The target is a head-tail adaptor protein from Streptomyces, or possibly one domain of it: MYVATTTVSVLGDTTEDEFGDETDGTTVLAADIPAALVEATRTAMEPVTGTPRIVRTHVCRLPPGTAVDESHRIKDEVTGEIYIVVAVTRNANPFLAQPLRADLKRTGRAA

The starting design is an 87-residue minibinder with three helices: SYEEAYERGQELYNIVMEVKEKDPDAYDKLMDEFYDDFMKVNREIFLVRGTYKPGDKEYDKKMDKLYDKNEKLYLKMKKKAEEYLNQ

The two are predicted to dock like this:
């Protein structure tokens, strides 16, 4: 059973200033989407350095037919957190009323 | 009911995949005609189930209409798919 835990927005391209620098402004492609967003945190070792770090994994379940792909970001409207869409998995059987799955990663500050 | 809609969706998938294997052009036409309508109905079923609780007047009313739409789409698509398979 899908139970929404938050409300999310699908974000498109970042805006750029006249110098080509990426700004905080983004295009909101869809808003007010109920979603189930689950976070898990684990410690991992970086493969090159062996340095321990926190790895956050996130899975977002969204209503079927939500227009989202790997070029987009997801904003959790309750927490304000922004996530990069890593992968989108849709049910192979499109005739079932089942959620799509978006695998997310937090934006660059914590990654 | 939910269980009936689930069984219909699984049956329809199997039939449509048989069409895809035998006649990919017919499969493309079938999906072009019905995919968006199915997606819209199933998205709304999903949202109502997530918004209301069973027993609420609004839930029962909305779900009755949506499962009827789902069944009607299923019957239309199944009929067309079986026509393609019998060519």
């Amino acid at each position: 059973m899908y139970v929404a835990t938050t409300t999310v927005s699908v974000l498109g391209d970042t805006t750029e200033d006249e110098f080509g620098d990426e700004t905080d402004g983004t295009t909101v492609l869809a808003a007010d989407i109920p979603a189930a967003l689950v976070e898990a945190t684990r410690t991992a070792m970086e493969p090159v350095t062996g340095t321990p770090r926190i790895v956050r994994t996130h899975v977002c379940r969204l209503p079927p037919g939500t227009a989202v792909d790997e070029s987009h970001r997801i904003k959790d409207e309750v927490t304000g957190e922004i996530y990069i869409v890593v992968a989108v998995t849709r049910n192979a059987n499109p005739f079932l009323a089942q959620p799509l799955r978006a695998d997310l990663k937090r934006t660059g500050r914590a990654a | 009911s939910y269980e009936e809609a689930y069984e219909r969706g699984q049956e329809l998938y199997n039939i449509v995949m048989e069409v895809k294997e035998k006649d990919p052009d017919a499969y493309d036409k079938l999906m072009d005609e019905f995919y968006d309508d199915f997606m819209k109905v199933n998205r709304e079923i999903f949202l109502v189930r997530g918004t209301y609780k069973p027993g609420d007047k609004e839930y029962d009313k909305k779900m009755d209409k949506l499962y009827d739409k789902n069944e009607k789409l299923y019957l239309k698509m199944k009929k067309k798919a079986e026509e393609y398979l019998n060519q």

The site is mostly loops. The target's N93–Q98 stretch presents F95 to a hydrophobic cluster drawn from all three binder helices: L12, V16, M31, F38 and M77. Binder helix 2 also runs past the target's P63–T66 loop toward its P34 and N-terminus. All structures and binding outcomes here are computed, and none has been measured.

What does L47M/E58D/M63L do to the starting design?

Result: Predicted binding is about the same, so the start remains the working design. On helix 2, M47 covers target P34 and P63 as leucine did, a similar job for a similar nonpolar side chain. Binder positions 58 and 63, on helix 3, have no lasting target contact before or after.

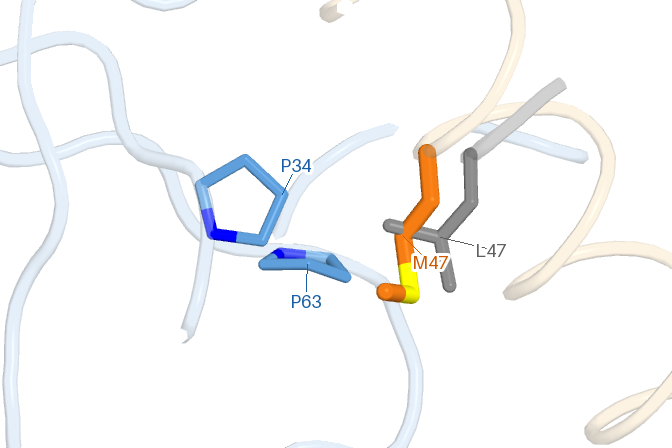
L47M beside target P34 and P63, with the old side chain gray, the new one orange and target residues blue. Each close-up shows one of several predicted models, with close polar atoms joined by dashes; the text goes by what most predictions agree on, which may be fewer bonds.

How does Q10M/M17Q/D28N/L47I fare?

Result: This variant is predicted to bind more tightly and becomes the working design. On helix 1, M10 rests against target L96, which glutamine only grazed. I47 keeps both target prolines, positions 17 and 28 stay off the interface, and binder Y13 loses contact with target F95. The new hydrophobic contact may help, but no change is tested alone.

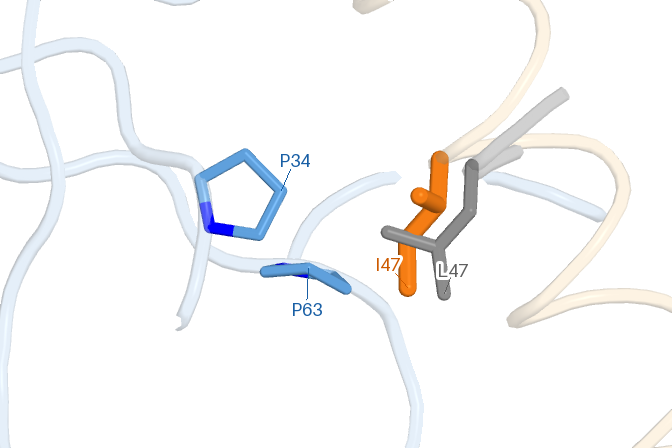
L47I beside target P34 and P63.

What happens with Y13S/N42W/F46V?

Result: Predicted binding is weaker, and the changes are dropped. S13 loses the tyrosine's packing against target N93 and P94, while V46 no longer reaches target L62, P63 or Q98. W42 keeps the hydrogen bond to the target's F95 backbone. Lost packing or the bulk of tryptophan could be responsible.

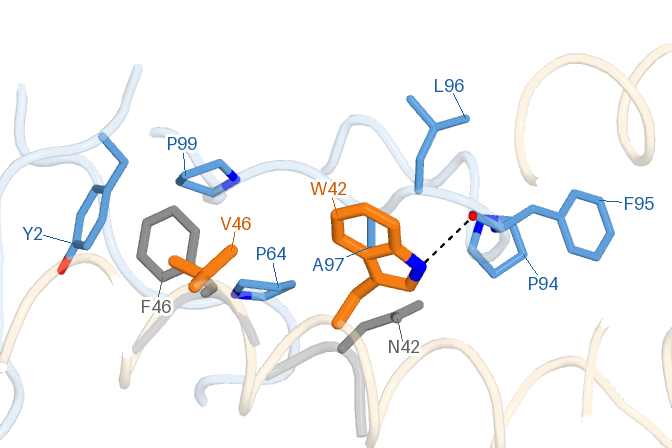
F46V and N42W among target Y2, P64, P94–A97 and P99.

What about R43K/F46Q/M77F?

Result: It comes out far behind in the prediction, with no reliable placement on the target. In the working design, R43 lies along target P63 and P64 and hydrogen-bonds to the P64 backbone and T66. Lysine keeps the charge but lacks arginine's flat, branched set of donors. That may matter, though the variant also alters binder F46, beside the same prolines, and M77, against target F95.

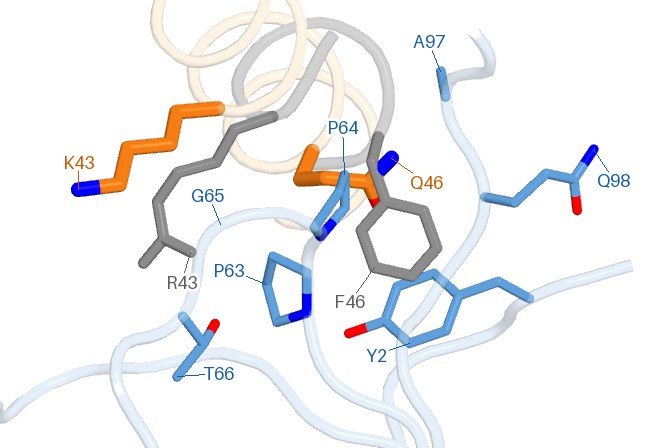
F46Q and R43K laid onto the earlier design's pose, near target Y2, P63–T66, A97 and Q98.

How does Y13R/R43Y/I47F compare?

Result: It is predicted to bind far more weakly, and its position on the target is uncertain. The replaced residues all touched target prolines: Y13 at P94, R43 at P63 and P64, and I47 at P34 and P63. Aromatic rings often suit proline, but tyrosine is unlikely to reproduce arginine's hydrogen bonds.

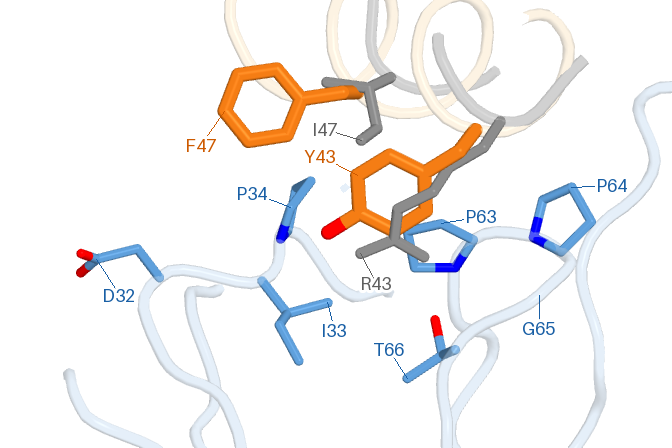
R43Y and I47F near target D32–P34 and P63–T66.

Where does Y6L/M39I/N42D/R49V land?

Result: Predicted binding is much weaker, with no dependable bound structure. Binder N42 had hydrogen-bonded to the target's F95 backbone, and aspartate removes its side-chain donor while adding charge beside nonpolar residues. The changes may also disturb binder Y6 against target L96 and M39 against target P64 and G65. R49 had only brushed target A97.

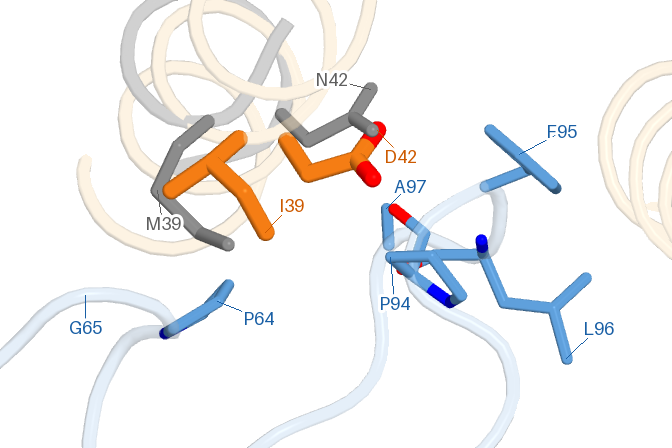
N42D and M39I near target P64, G65 and P94–A97.

What is the effect of M10Q/F46S/G50A?

Result: The variant comes out far ahead in the prediction and becomes the working design. Where glycine hardly met the target, A50 packs against target Y2 and forms a backbone-to-backbone hydrogen bond with target A4. The restored Q10 trades packing on target L96 for a hydrogen bond to N93.

S46 keeps only target P64 from phenylalanine's broad footprint. A smaller residue here may let the end of helix 2 settle against the target's N-terminal segment, helped by alanine's methyl group and helical preference, though the individual effects are not separated.

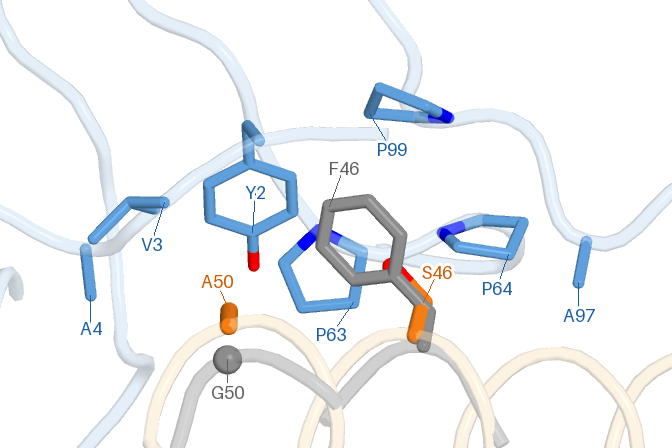
F46S and G50A with target Y2–A4, P63, P64, A97 and P99.

What does Y2E/I45S/I47V do?

Result: These changes are predicted to impair binding greatly. E2 loses the hydrogen bond that binder Y2 made to target Q98, and S45 scarcely reaches target A97, where isoleucine packed. V47 keeps its proline contacts. Binder M39 and N42 gain contacts with target P94, but R43 loses both its packing and its hydrogen bond at target P64, suggesting that helix 2 shifts.

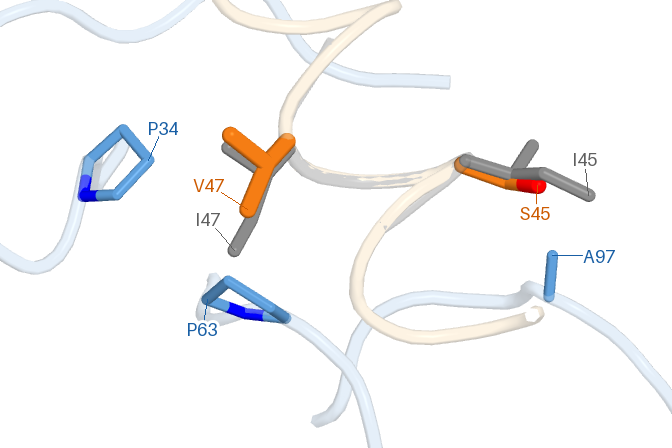
I47V and I45S beside target P34, P63 and A97.

How does R43V/R49Y/M77F turn out?

Result: Predicted binding is far weaker. V43 only skims target P64, and its side chain cannot make arginine's hydrogen bonds. F77 still meets target F95, Y49 adds target Y2 to the existing M1 contact, and the binder's own Y2 gains target M1. With those contacts kept or extended, the loss at 43 is the likeliest cause.

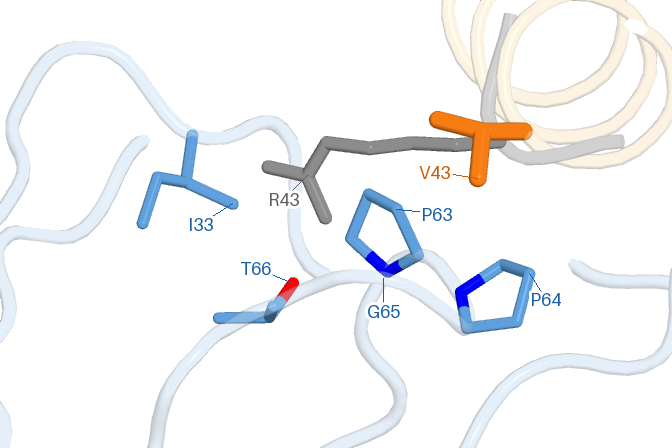
R43V near target I33 and P63–T66.

What comes of Y6L/G9Q/R43K/S46L?

Result: The variant falls far behind in the prediction and cannot be placed confidently. Binder G9 had hydrogen-bonded through its backbone to target N93, and S46 sat against target P64, so larger side chains could crowd either spot. Replacing Y6, against target L96, and R43 may add to the cost.

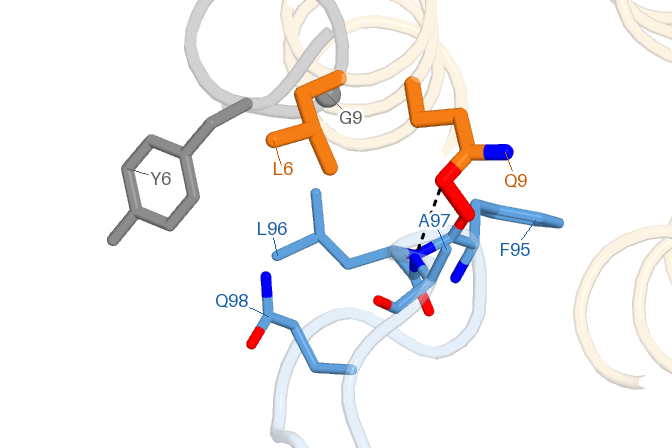
G9Q and Y6L beside target F95–Q98.

What happens with N28D/S46F/I47M/A50G?

Result: It is predicted to bind much more weakly. F46 spreads across target P63, P64 and P99, but G50 loses the packing on target Y2 and the backbone bond to A4. D28 stays off the interface, and M47 keeps the same proline partners. This reversal supports the idea that S46 and A50 work well together, even though phenylalanine touches more of the target than serine.

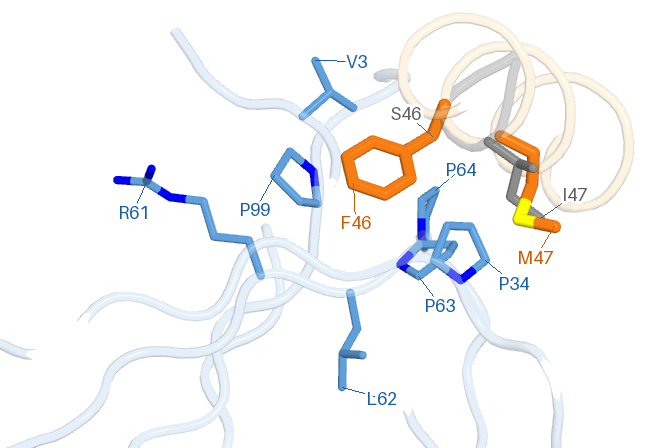
S46F and I47M with target V3, P34, R61–P64 and P99.

And L12V/N42M/R43W/S46Y?

Result: Predicted binding is much weaker, and no convincing complex emerges. The changes replace both N42 and R43, which hydrogen-bonded to the target's backbone, shorten L12 beside target F95, and put a large ring where S46 met target P64. Any of these could contribute.

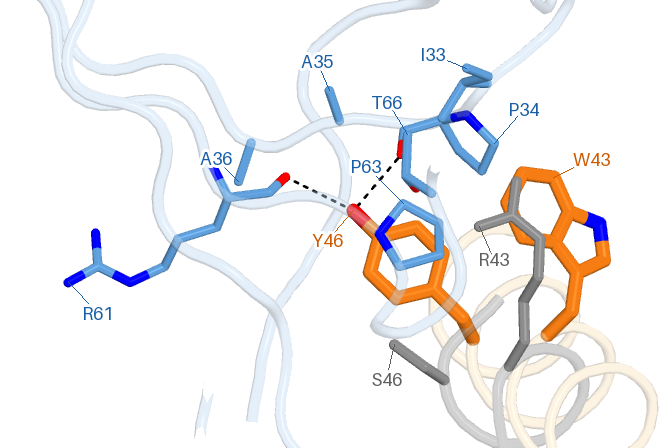
S46Y and R43W near target I33–A36, R61, P63 and T66.

How does Q10F/Y13F/R43I/A50V fare?

Result: It comes out far behind in the prediction, without a trustworthy bound structure. Nonpolar side chains cannot supply the hydrogen bonds that Q10 made to target N93 and R43 to target P64 and T66. The effects of removing Y13's hydroxyl near target P94 and enlarging A50 against target Y2 are unclear.

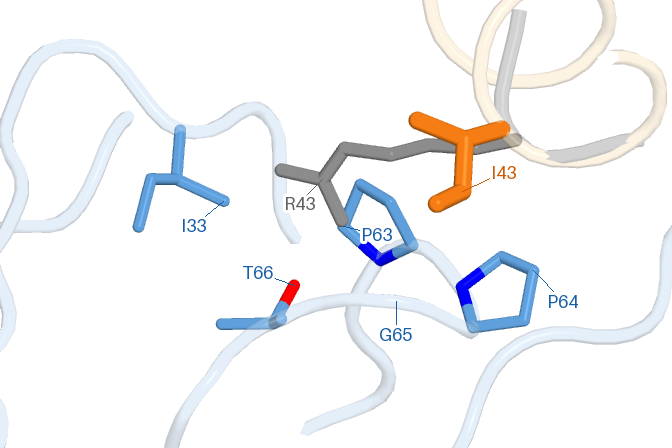
R43I near target I33 and P63–T66.

What about L12F/N42M/I45W/I47L?

Result: The set is predicted to impair binding severely, leaving the binder's placement uncertain even with R43 retained. Methionine lacks the amide with which N42 bonded to the target's F95 backbone. Larger residues at 12 and 45 may also crowd target F95 and A97, while I47L is a milder change beside the target prolines.

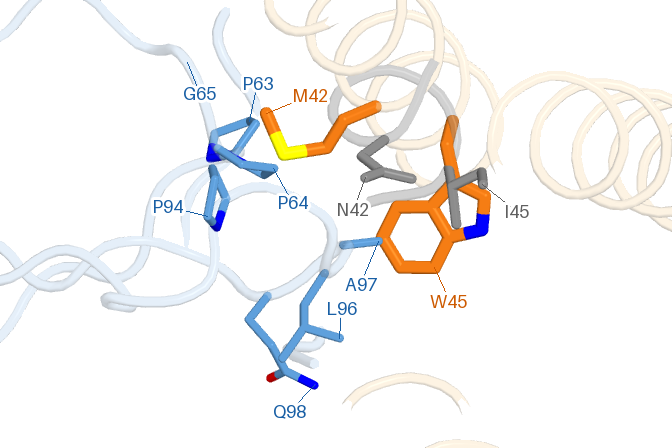
N42M and I45W laid onto the earlier design's pose, near target P63–G65, P94 and L96–Q98.

Where does I45L/R49W/E71K land?

Result: Predicted binding is stronger, and this becomes the working design. L45 keeps the contact with target A97, and W49 the one with target M1, which binder Y2 now also touches. Position 71, on helix 3, remains off the interface. Tryptophan's broad ring may suit the target's methionine better than arginine does, although the three changes are only tested together.

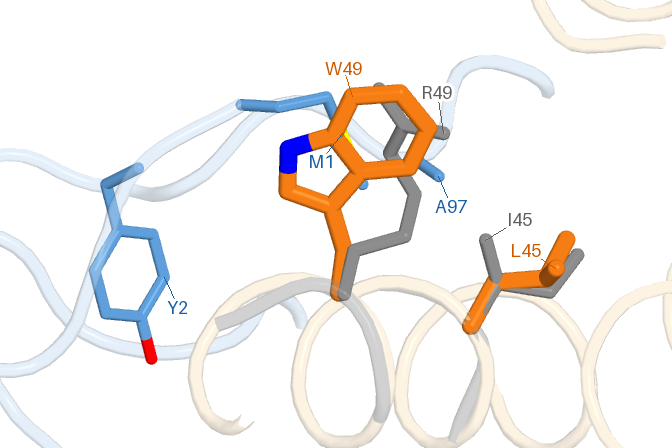
R49W and I45L beside target M1, Y2 and A97.

What does Q10P/Y35G/R43D/A50G do?

Result: The variant is predicted to bind far more weakly and has no reliable placement, so it is set aside. It replaces Q10, R43 and A50, all hydrogen-bonded to the target, and strips Y35's ring from beside target P94. Proline and glycine may also destabilize the helices.

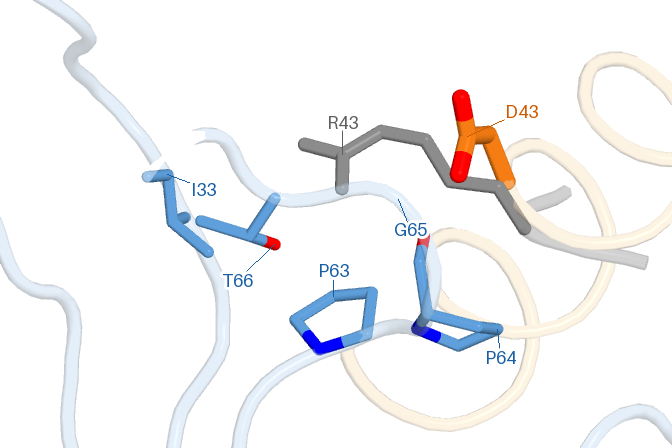
R43D laid onto the earlier design's pose, near target I33 and P63–T66.

The best design overall carries M17Q/D28N/I45L/F46S/L47I/R49W/G50A/E71K and is predicted to bind far more tightly than the start: SYEEAYERGQELYNIVQEVKEKDPDAYNKLMDEFYDDFMKVNRELSIVWATYKPGDKEYDKKMDKLYDKNKKLYLKMKKKAEEYLNQ

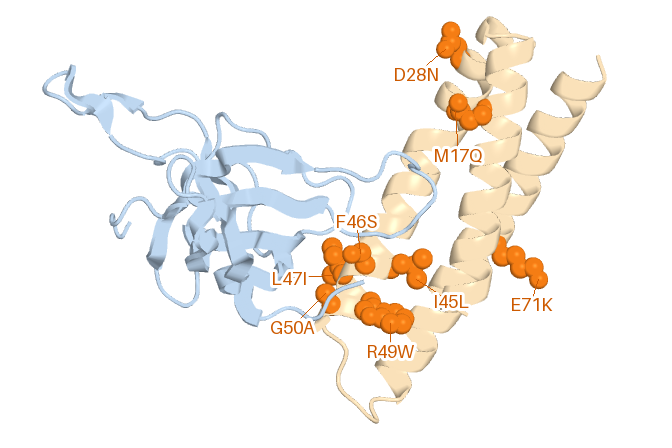
The final complex, with the target pale blue, the binder pale orange and side chains that differ from the start as orange spheres.

The predictions favor a binder that surrounds target F95 with nonpolar side chains, here L12, V16, M31, F38 and M77, and lays tyrosines 6, 13 and 35 against target L96 and P94. Hydrogen bonds run from binder G9 and Q10 to target N93, Y2 to target Q98, N42 to the target's F95 backbone, and R43 to target P64 and T66. Every variant replacing N42 or R43 falls behind, though always with other changes present.

Toward the end of helix 2, the favored combination is a small serine at 46 and alanine at 50, aliphatic residues at 45 and 47, and tryptophan at 49 against target M1. The predictions argue against pairing a bulky residue at 46 with glycine at 50, and against giving up the amide at 42 or the arginine at 43, even for a similarly charged lysine.